Designing an antibody against an Acetobacter DUF6883 domain

This site asks a binder to cover greasy side chains while satisfying the polar groups scattered among them. Its helices and loops mix leucine, isoleucine and proline with several acidic residues and exposed backbone, and burying a polar group without a partner is costly. The target is a DUF6883 domain-containing protein from Acetobacter, possibly just one domain of it, and the binder is an antibody Fv. All structures and outcomes here are computed predictions, and real binding may differ.

Target: MADLVPGRAVASIDIKKVTHYLLNTGHPDGAGKAKFFIDRGFSPTLPQEMVESLLGHVRQRTILSQRESAHGTQYVVSCNIETPDGSNPCVRSVWIVRNNETIPRLVSAIPGIK

Starting design: VH: QVQLVQSGAEVKKPGASVKVSCKASGYGLEYLSIHWVRQAPGQGLEYMGWILLNYDIKNYAQKFQGRVTMTRDTSISTVYMEVRRLRSDDTAVYYCATSQLFRYVWGQGTLVTVSS VL: DIVMTQSPSSLSASVGDRVTITCRASQNIRKNLHWYQHEPGKAPKLLIYAASRRAGGVTSRFSGSGSGTDFTLTISTLQPEDFATYYCLQPYSGVQTFGGGTKVDIK

The predicted pose of the binder on its target:
Amino acid sequence: MADLVPGRAVASIDIKKVTHYLLNTGHPDGAGKAKFFIDRGFSPTLPQEMVESLLGHVRQRTILSQRESAHGTQYVVSCNIETPDGSNPCVRSVWIVRNNETIPRLVSAIPGIK
Amino acid sequence: QVQLVQSGAEVKKPGASVKVSCKASGYGLEYLSIHWVRQAPGQGLEYMGWILLNYDIKNYAQKFQGRVTMTRDTSISTVYMEVRRLRSDDTAVYYCATSQLFRYVWGQGTLVTVSS
Amino acid sequence: DIVMTQSPSSLSASVGDRVTITCRASQNIRKNLHWYQHEPGKAPKLLIYAASRRAGGVTSRFSGSGSGTDFTLTISTLQPEDFATYYCLQPYSGVQTFGGGTKVDIK
Repeated sequence: MADLVPGRAVASIDIKKVTHYLLNTGHPDGAGKAKFFIDRGFSPTLPQEMVESLLGHVRQRTILSQRESAHGTQYVVSCNIETPDGSNPCVRSVWIVRNNETIPRLVSAIPGIK
Repeated sequence: QVQLVQSGAEVKKPGASVKVSCKASGYGLEYLSIHWVRQAPGQGLEYMGWILLNYDIKNYAQKFQGRVTMTRDTSISTVYMEVRRLRSDDTAVYYCATSQLFRYVWGQGTLVTVSS
Repeated sequence: DIVMTQSPSSLSASVGDRVTITCRASQNIRKNLHWYQHEPGKAPKLLIYAASRRAGGVTSRFSGSGSGTDFTLTISTLQPEDFATYYCLQPYSGVQTFGGGTKVDIK
């Protein structure tokens, strides 16, 4: 019945996940993700654009899967994310609502399957 | 929609410093980056650097490293850009700018005149 | 910093002409290229972002193309209100950089 993330309207993103990881082509583990998003027109010097797209993604797209853990409930949201180049590719964004909290917080974002 | 309002025009002598403010207002301000650009009379647009409004992340263009300091006051949603050791070639209109929802917003500009 | 080389530095054209302005980046910036229009006494106005996307409210006579290092702004049918200086901007790496500008004079 709940096919959208609870609390999505107040979802939160640690900006360093965008500036230091998702849009950082120099990150040892994240460079491939960064190149993917930058190829869709996201600009490392305008990190708020990616934040806005990720917040739109969690607010408007349905839950692909969810999982309970000792730390809270993890939600995977799929598919199309709005991108500056307009290609709007499939992306999976991962969010956690920690125990005793109501705010979904971004864990990661990865290219999805076409 | 975000709006950016800058402090008023300033006249300074060489060797002094100037601090220009840029106040953001509206909705969705948490993640804004504020960018500083100037244009000297008869010259092109020159990028100076950027700072996040609510986080301690910033970058300066190489030309301005060591002379420019960007700071912020999150309680009033304001960033500041200070240029030290002013020279006559620092005379310019200084702009702050941001992007929200793929829409670009510019402040009204601040004329700084450096003259003896 | 990434160097943006813009050409021509100026041009004169008649109302109705097709105008083409180019910008070259010193390294691959993918599609991370914006075009601005700047009129004296006003703040710069974004025309094109992500190399080819028109900003809101920008007429369809403005278009952008290119990727990698070579980019083009085209004005399909020049109008009297289009006299201005045009700048490319890369928002790709570390800090942004502008091209040197192209002043378009209408005869």

Numbering runs sequentially along each chain. Binder residues are labelled heavy or light; all others belong to the target. Each step makes one or more replacements in the template, the best design so far.

1. Q: Is heavy F102L + heavy Y104T + light N32T + light S93M harmful or helpful? A: Very harmful, the prediction suggests, and no reliable pose emerges. In the template, heavy F102 rests against E49 and P84, heavy Y104 covers L46, light N32 hydrogen-bonds to S43 and the I38 backbone, and light S93 grazes T45. No single replacement can be blamed.

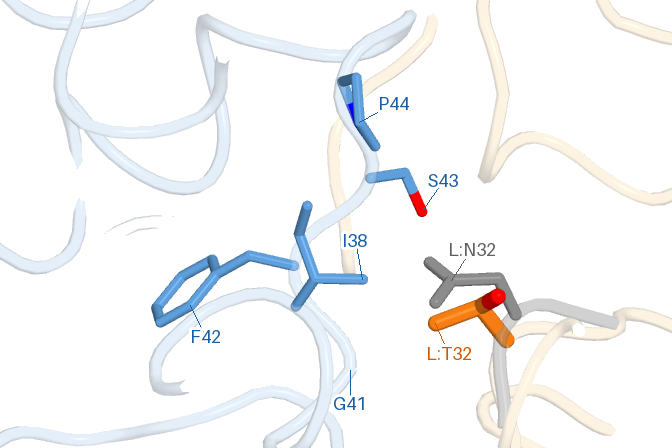
Light N32T laid onto the template pose near target I38 and S43, with the old side chain gray, the new one orange and target residues blue. In every panel, a dashed line is a polar contact in that particular model; a bond that most other predictions lack is treated as absent in the text.

2. Q: Evaluate heavy Y104H: better binder, worse binder, or equivalent? A: A far worse binder, as predicted. The model cannot place it with confidence. The smaller, more polar histidine is probably a poor cover for the greasy L46 that tyrosine contacts.

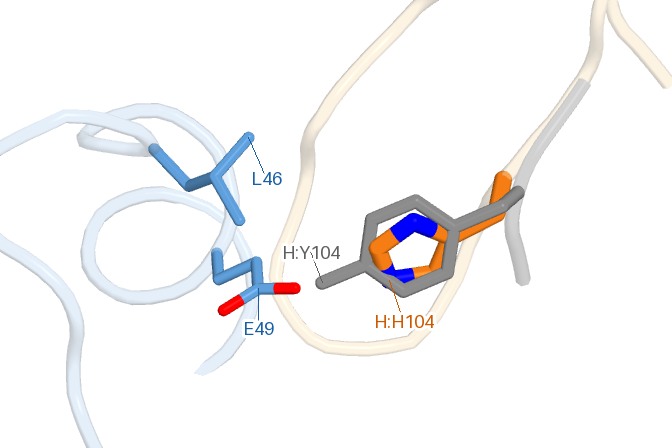
Heavy Y104H laid onto the template pose near target L46 and E49.

3. Q: Is heavy F102R an upgrade? A: Yes, a predicted upgrade, and the new template. Phenylalanine's packing against E49 and P84 gives way to glancing contacts with E49, T83 and P84. Elsewhere, heavy S33 gains a hydrogen bond to the T45 backbone and light P91 one to S43, while heavy Y104 loosens from L46. A positive charge plausibly suits this acidic neighborhood of CDR-H3, although no salt bridge appears here.

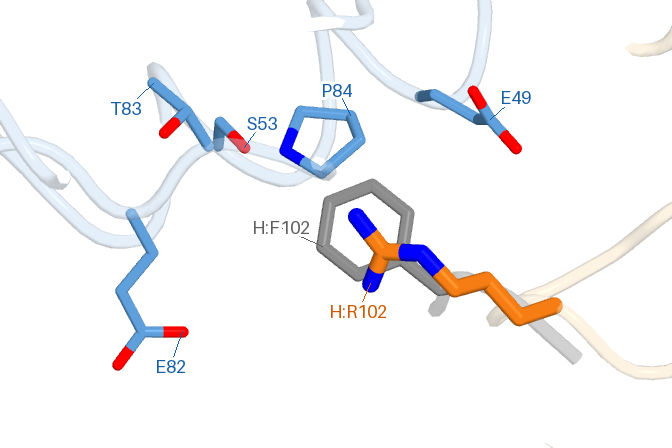
Heavy F102R beside target E49, E82, T83 and P84.

4. Q: Does heavy S33D harm or help? A: It is predicted to harm greatly. Serine in CDR-H1 hydrogen-bonds to Q48 and the T45 backbone, whereas aspartate only leans on P47. Heavy H35 also loses its hold on T45. A larger, charged group may be hard to bury here.

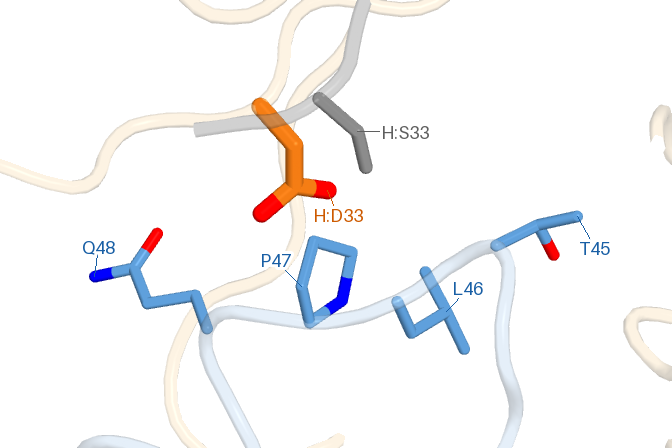
Heavy S33D beside target T45, P47 and Q48.

5. Q: Does light Q96T give a better, worse or equivalent binder? A: A worse one, according to the model. Glutamine reaches from CDR-L3 to pack against T45 and hydrogen-bond with it. Threonine is also polar but seems too short, and only brushes that residue.

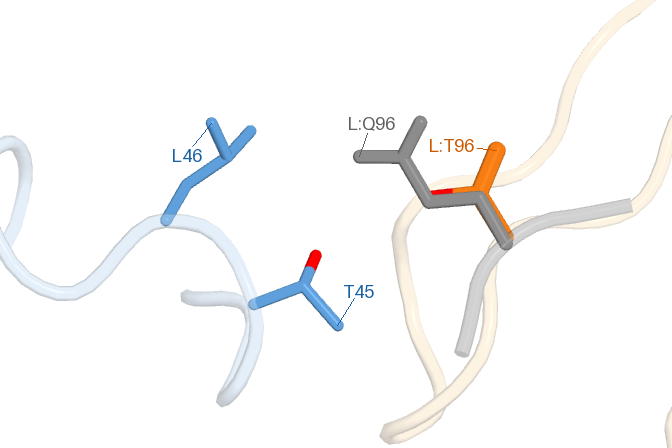
Light Q96T beside target T45 and L46.

6. Q: Is light A50K an upgrade? A: No, a predicted downgrade. Alanine in CDR-L2 lies lightly against P84 and D85. Lysine settles on G41 instead of pairing with D85, and heavy L101 loses its contacts with E52. The long side chain may disturb how the antibody sits.

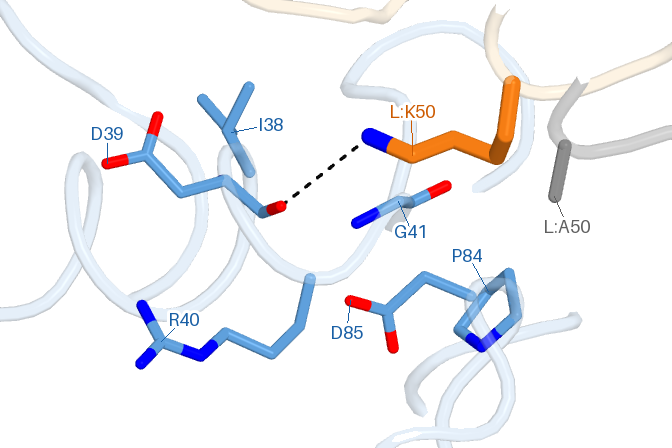
Light A50K beside target G41, P84 and D85.

7. Q: Is heavy R102I harmful or helpful? A: Strongly harmful, by prediction, leaving no dependable pose. Arginine only skims E49, T83 and P84, so lost contacts explain little. Charge cannot be the whole story either, since phenylalanine gives a pose; isoleucine's short, branched shape may fit badly.

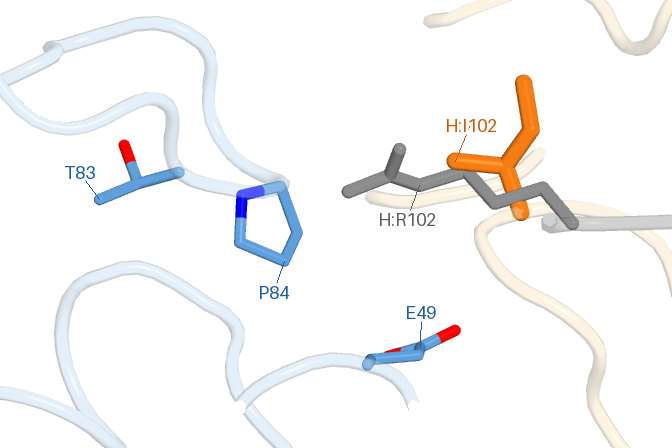
Heavy R102I laid onto the template pose near target E49, T83 and P84.

8. Q: Evaluate heavy Y31D: better, worse or equivalent? A: Far worse, as computed, with no trustworthy placement. This CDR-H1 tyrosine lies against I15, Q48 and V51 and hydrogen-bonds to the I13 backbone. Aspartate presumably lacks the reach for either job and brings charge to a largely greasy patch.

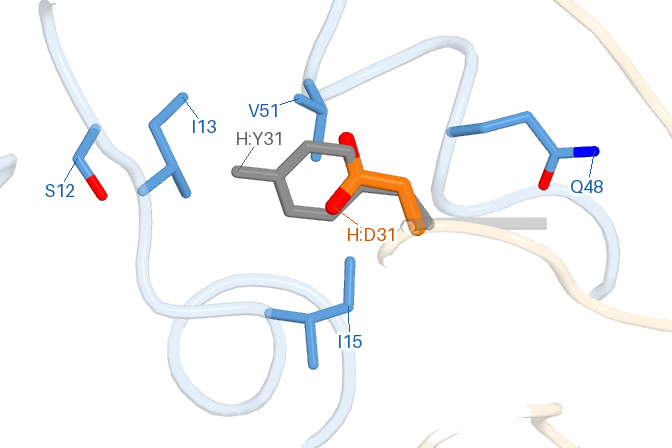
Heavy Y31D laid onto the template pose near target I13, I15, Q48 and V51.

9. Q: Is heavy Y31H + heavy L32Y + heavy S33N + light A50Y an upgrade? A: No, a steep predicted downgrade, and the pose becomes uncertain. Heavy Y31 and heavy S33, both hydrogen-bonded to the target, are replaced together. Bulky rings also arrive where heavy L32 grazes Q48 and light A50 grazes P84 and D85. Lost bonds or crowding could be responsible.

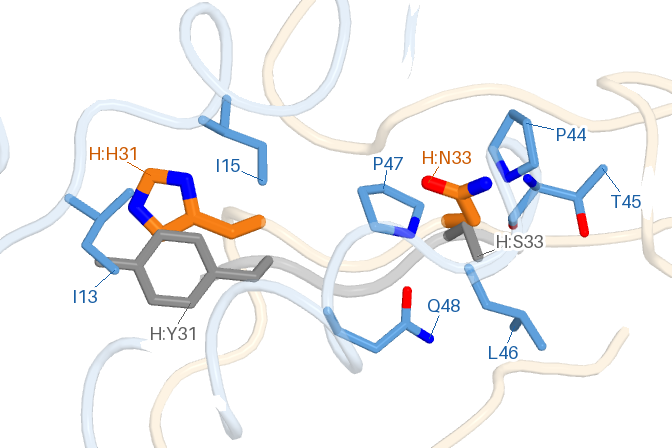
Heavy Y31H + heavy S33N laid onto the template pose near target I13, I15, T45 and Q48.

10. Q: Is light R53H harmful or helpful? A: Neither, apparently, in the prediction, so the template stays. Histidine keeps arginine's packing against D85 and adds a hydrogen bond to its backbone. A full positive charge seems unnecessary at this CDR-L2 position.

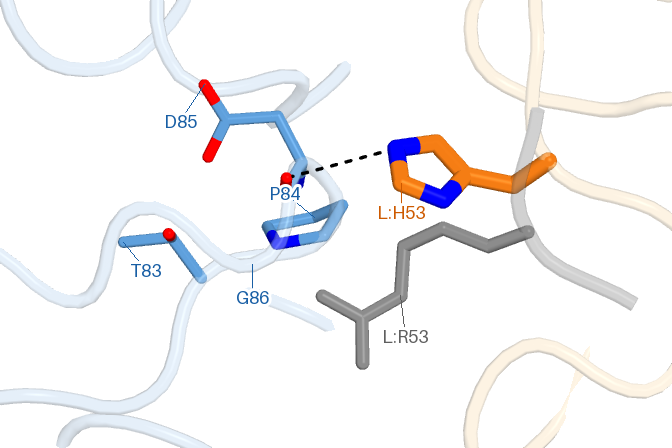
Light R53H beside target P84 and D85.

11. Q: Evaluate heavy Y31L + heavy H35S + light N32Y + light S93D: better, worse or equivalent? A: A much worse binder is predicted, in a shifted pose. Heavy L31 sits on L55 and G56, away from the I15 patch. Heavy S35 bonds to Q48, where histidine held T45 and L46. Light Y32 packs against I38 without asparagine's backbone bond, and light D93 still only brushes T45. The shift cannot be traced to one replacement.

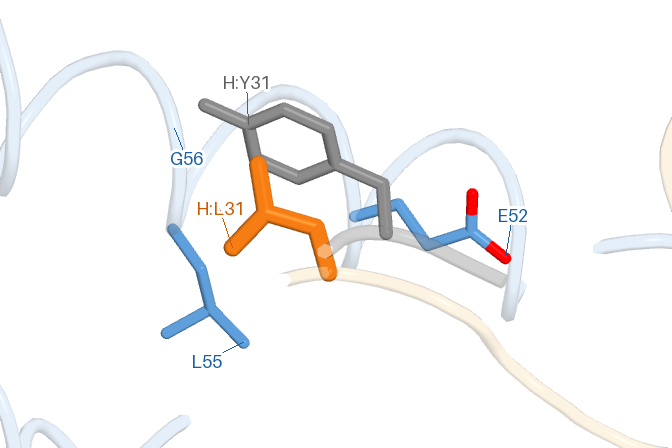
Heavy Y31L near target E52, L55 and G56, with the old binder laid onto the new pose.

12. Q: Is heavy Y104V an upgrade? A: No, the model expects a downgrade. Tyrosine's contact with L46 and E49 is slight in this template, but valine keeps no steady contact at all, and heavy L101 lets go of E52. A large ring may help support the CDR-H3 loop.

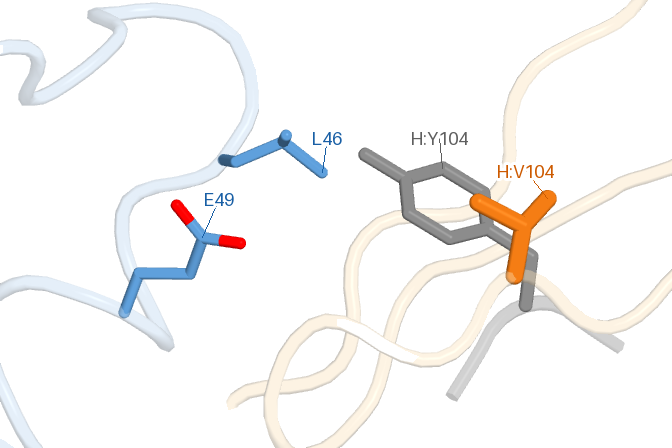
Heavy Y104V beside target L46 and E49.

13. Q: Does heavy Y104W harm or help? A: Neither, as modelled, and the template is unchanged. Tryptophan packs against L46 more fully than tyrosine, with no clear benefit. Taken with histidine and valine, this suggests that the position prefers a large aromatic side chain.

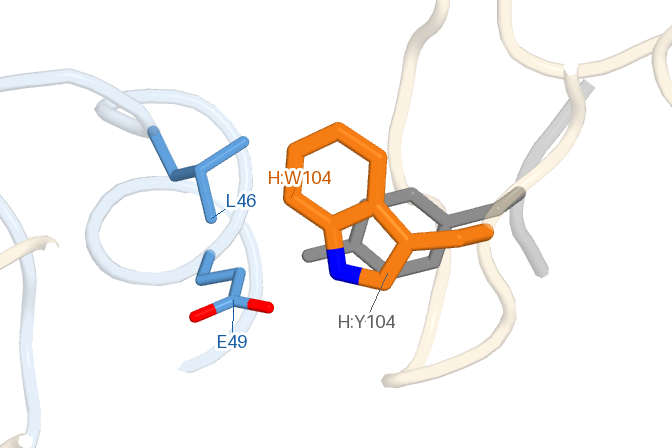
Heavy Y104W beside target L46 and E49.

14. Q: Evaluate light G94R: better binder, worse binder, or equivalent? A: A better binder, by prediction, and it becomes the template. Glycine and arginine both merely graze T45, while heavy Y104 regains its packing against L46 and light R53 loses its own against D85. These contacts do not explain the gain; an effect on CDR-L3 shape or overall charge is possible.

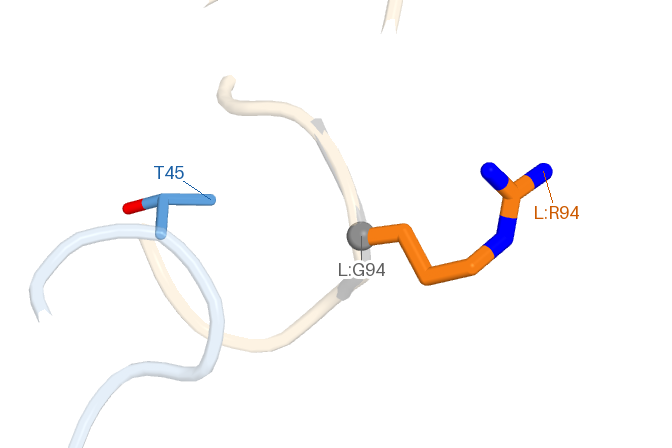
Light G94R beside target T45.

15. Q: Is heavy S33A + heavy N54Y + light P91L + light S93T an upgrade? A: Yes, a predicted upgrade, and all four carry forward. Heavy A33 trades serine's hydrogen bonds to T45 and Q48 for packing against P47. Light L91 keeps the backbone bond to S43 and adds packing there. Heavy position 54 has no steady contact before or after, and light T93 skims P44 and T45 as serine did. Heavy S99 gains a bond to E49, and light N32 one to the F42 backbone. Credit cannot be divided, but the bonds of heavy S33 appear dispensable in this combination.

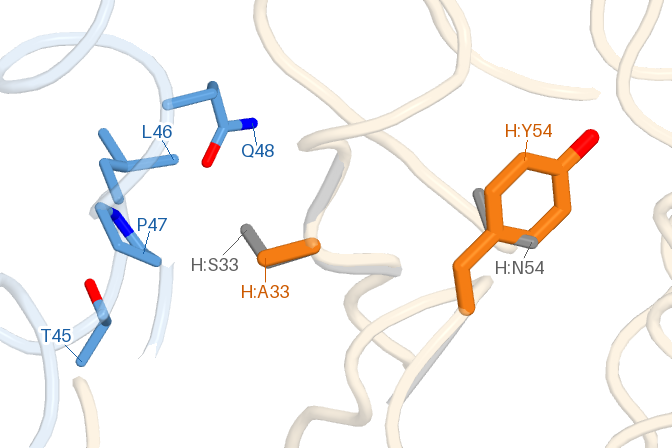
Heavy S33A + heavy N54Y, shown with target T45, P47 and Q48.

16. Q: Is heavy Y31F + heavy R102L + heavy Y104F + light L91Q harmful or helpful? A: Harmful, the prediction indicates. Heavy F31 keeps its packing but has no hydroxyl for the I13 backbone. Heavy L102 gives up the salt bridge that arginine makes with E82 in this template. Heavy F104 leaves L46, and light Q91 keeps the backbone bond to S43 but not the packing. Any of these losses may contribute.

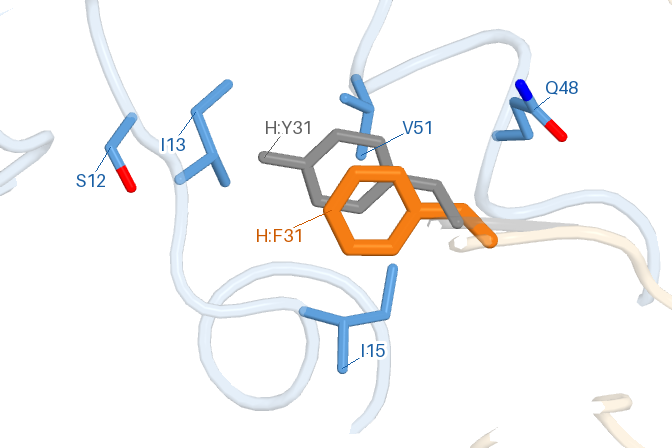
Heavy Y31F beside target I13, I15, Q48 and V51.

The best design overall comes from step 15 and carries heavy S33A + heavy N54Y + heavy F102R + light P91L + light S93T + light G94R. It is predicted to be far better than the start, with a confidently modelled interface.

Final design: VH: QVQLVQSGAEVKKPGASVKVSCKASGYGLEYLAIHWVRQAPGQGLEYMGWILLYYDIKNYAQKFQGRVTMTRDTSISTVYMEVRRLRSDDTAVYYCATSQLRRYVWGQGTLVTVSS VL: DIVMTQSPSSLSASVGDRVTITCRASQNIRKNLHWYQHEPGKAPKLLIYAASRRAGGVTSRFSGSGSGTDFTLTISTLQPEDFATYYCLQLYTRVQTFGGGTKVDIK

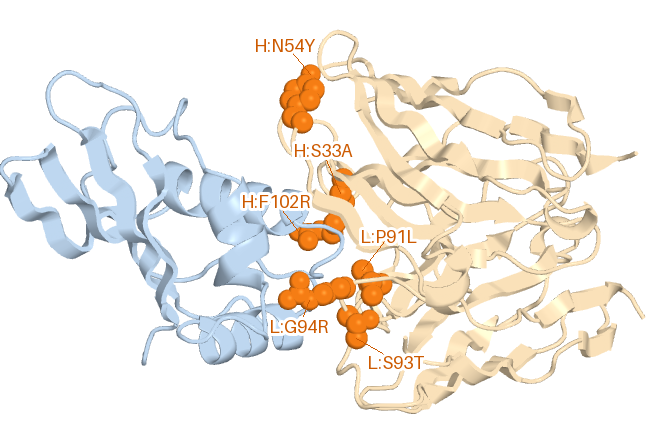
The final complex, with the target pale blue, the binder pale orange and side chains that differ from the start as orange spheres.

What does this target want? The predictions favor tyrosine at heavy 31, covering I15 and V51 while bonding to the I13 backbone. Around T45 to P47, they favor a long hydrogen-bonding side chain at light 96, a small uncharged one at heavy 33, and tyrosine or tryptophan at heavy 104. Arginine is preferred at heavy 102, near E49 and E82, and for less clear reasons at light 94. Light 53 accepts arginine or histidine.

The final model also uses heavy H35 at T45, heavy S99 and heavy L101 along Q48 to E52, and light R30, light N32, light L91 and light Y92 along I38 to S43, although no step tests these alone. The predictions argue against aspartate at heavy 31 or 33, isoleucine at heavy 102, histidine or valine at heavy 104, threonine at light 96, and lysine in place of the small alanine at light 50.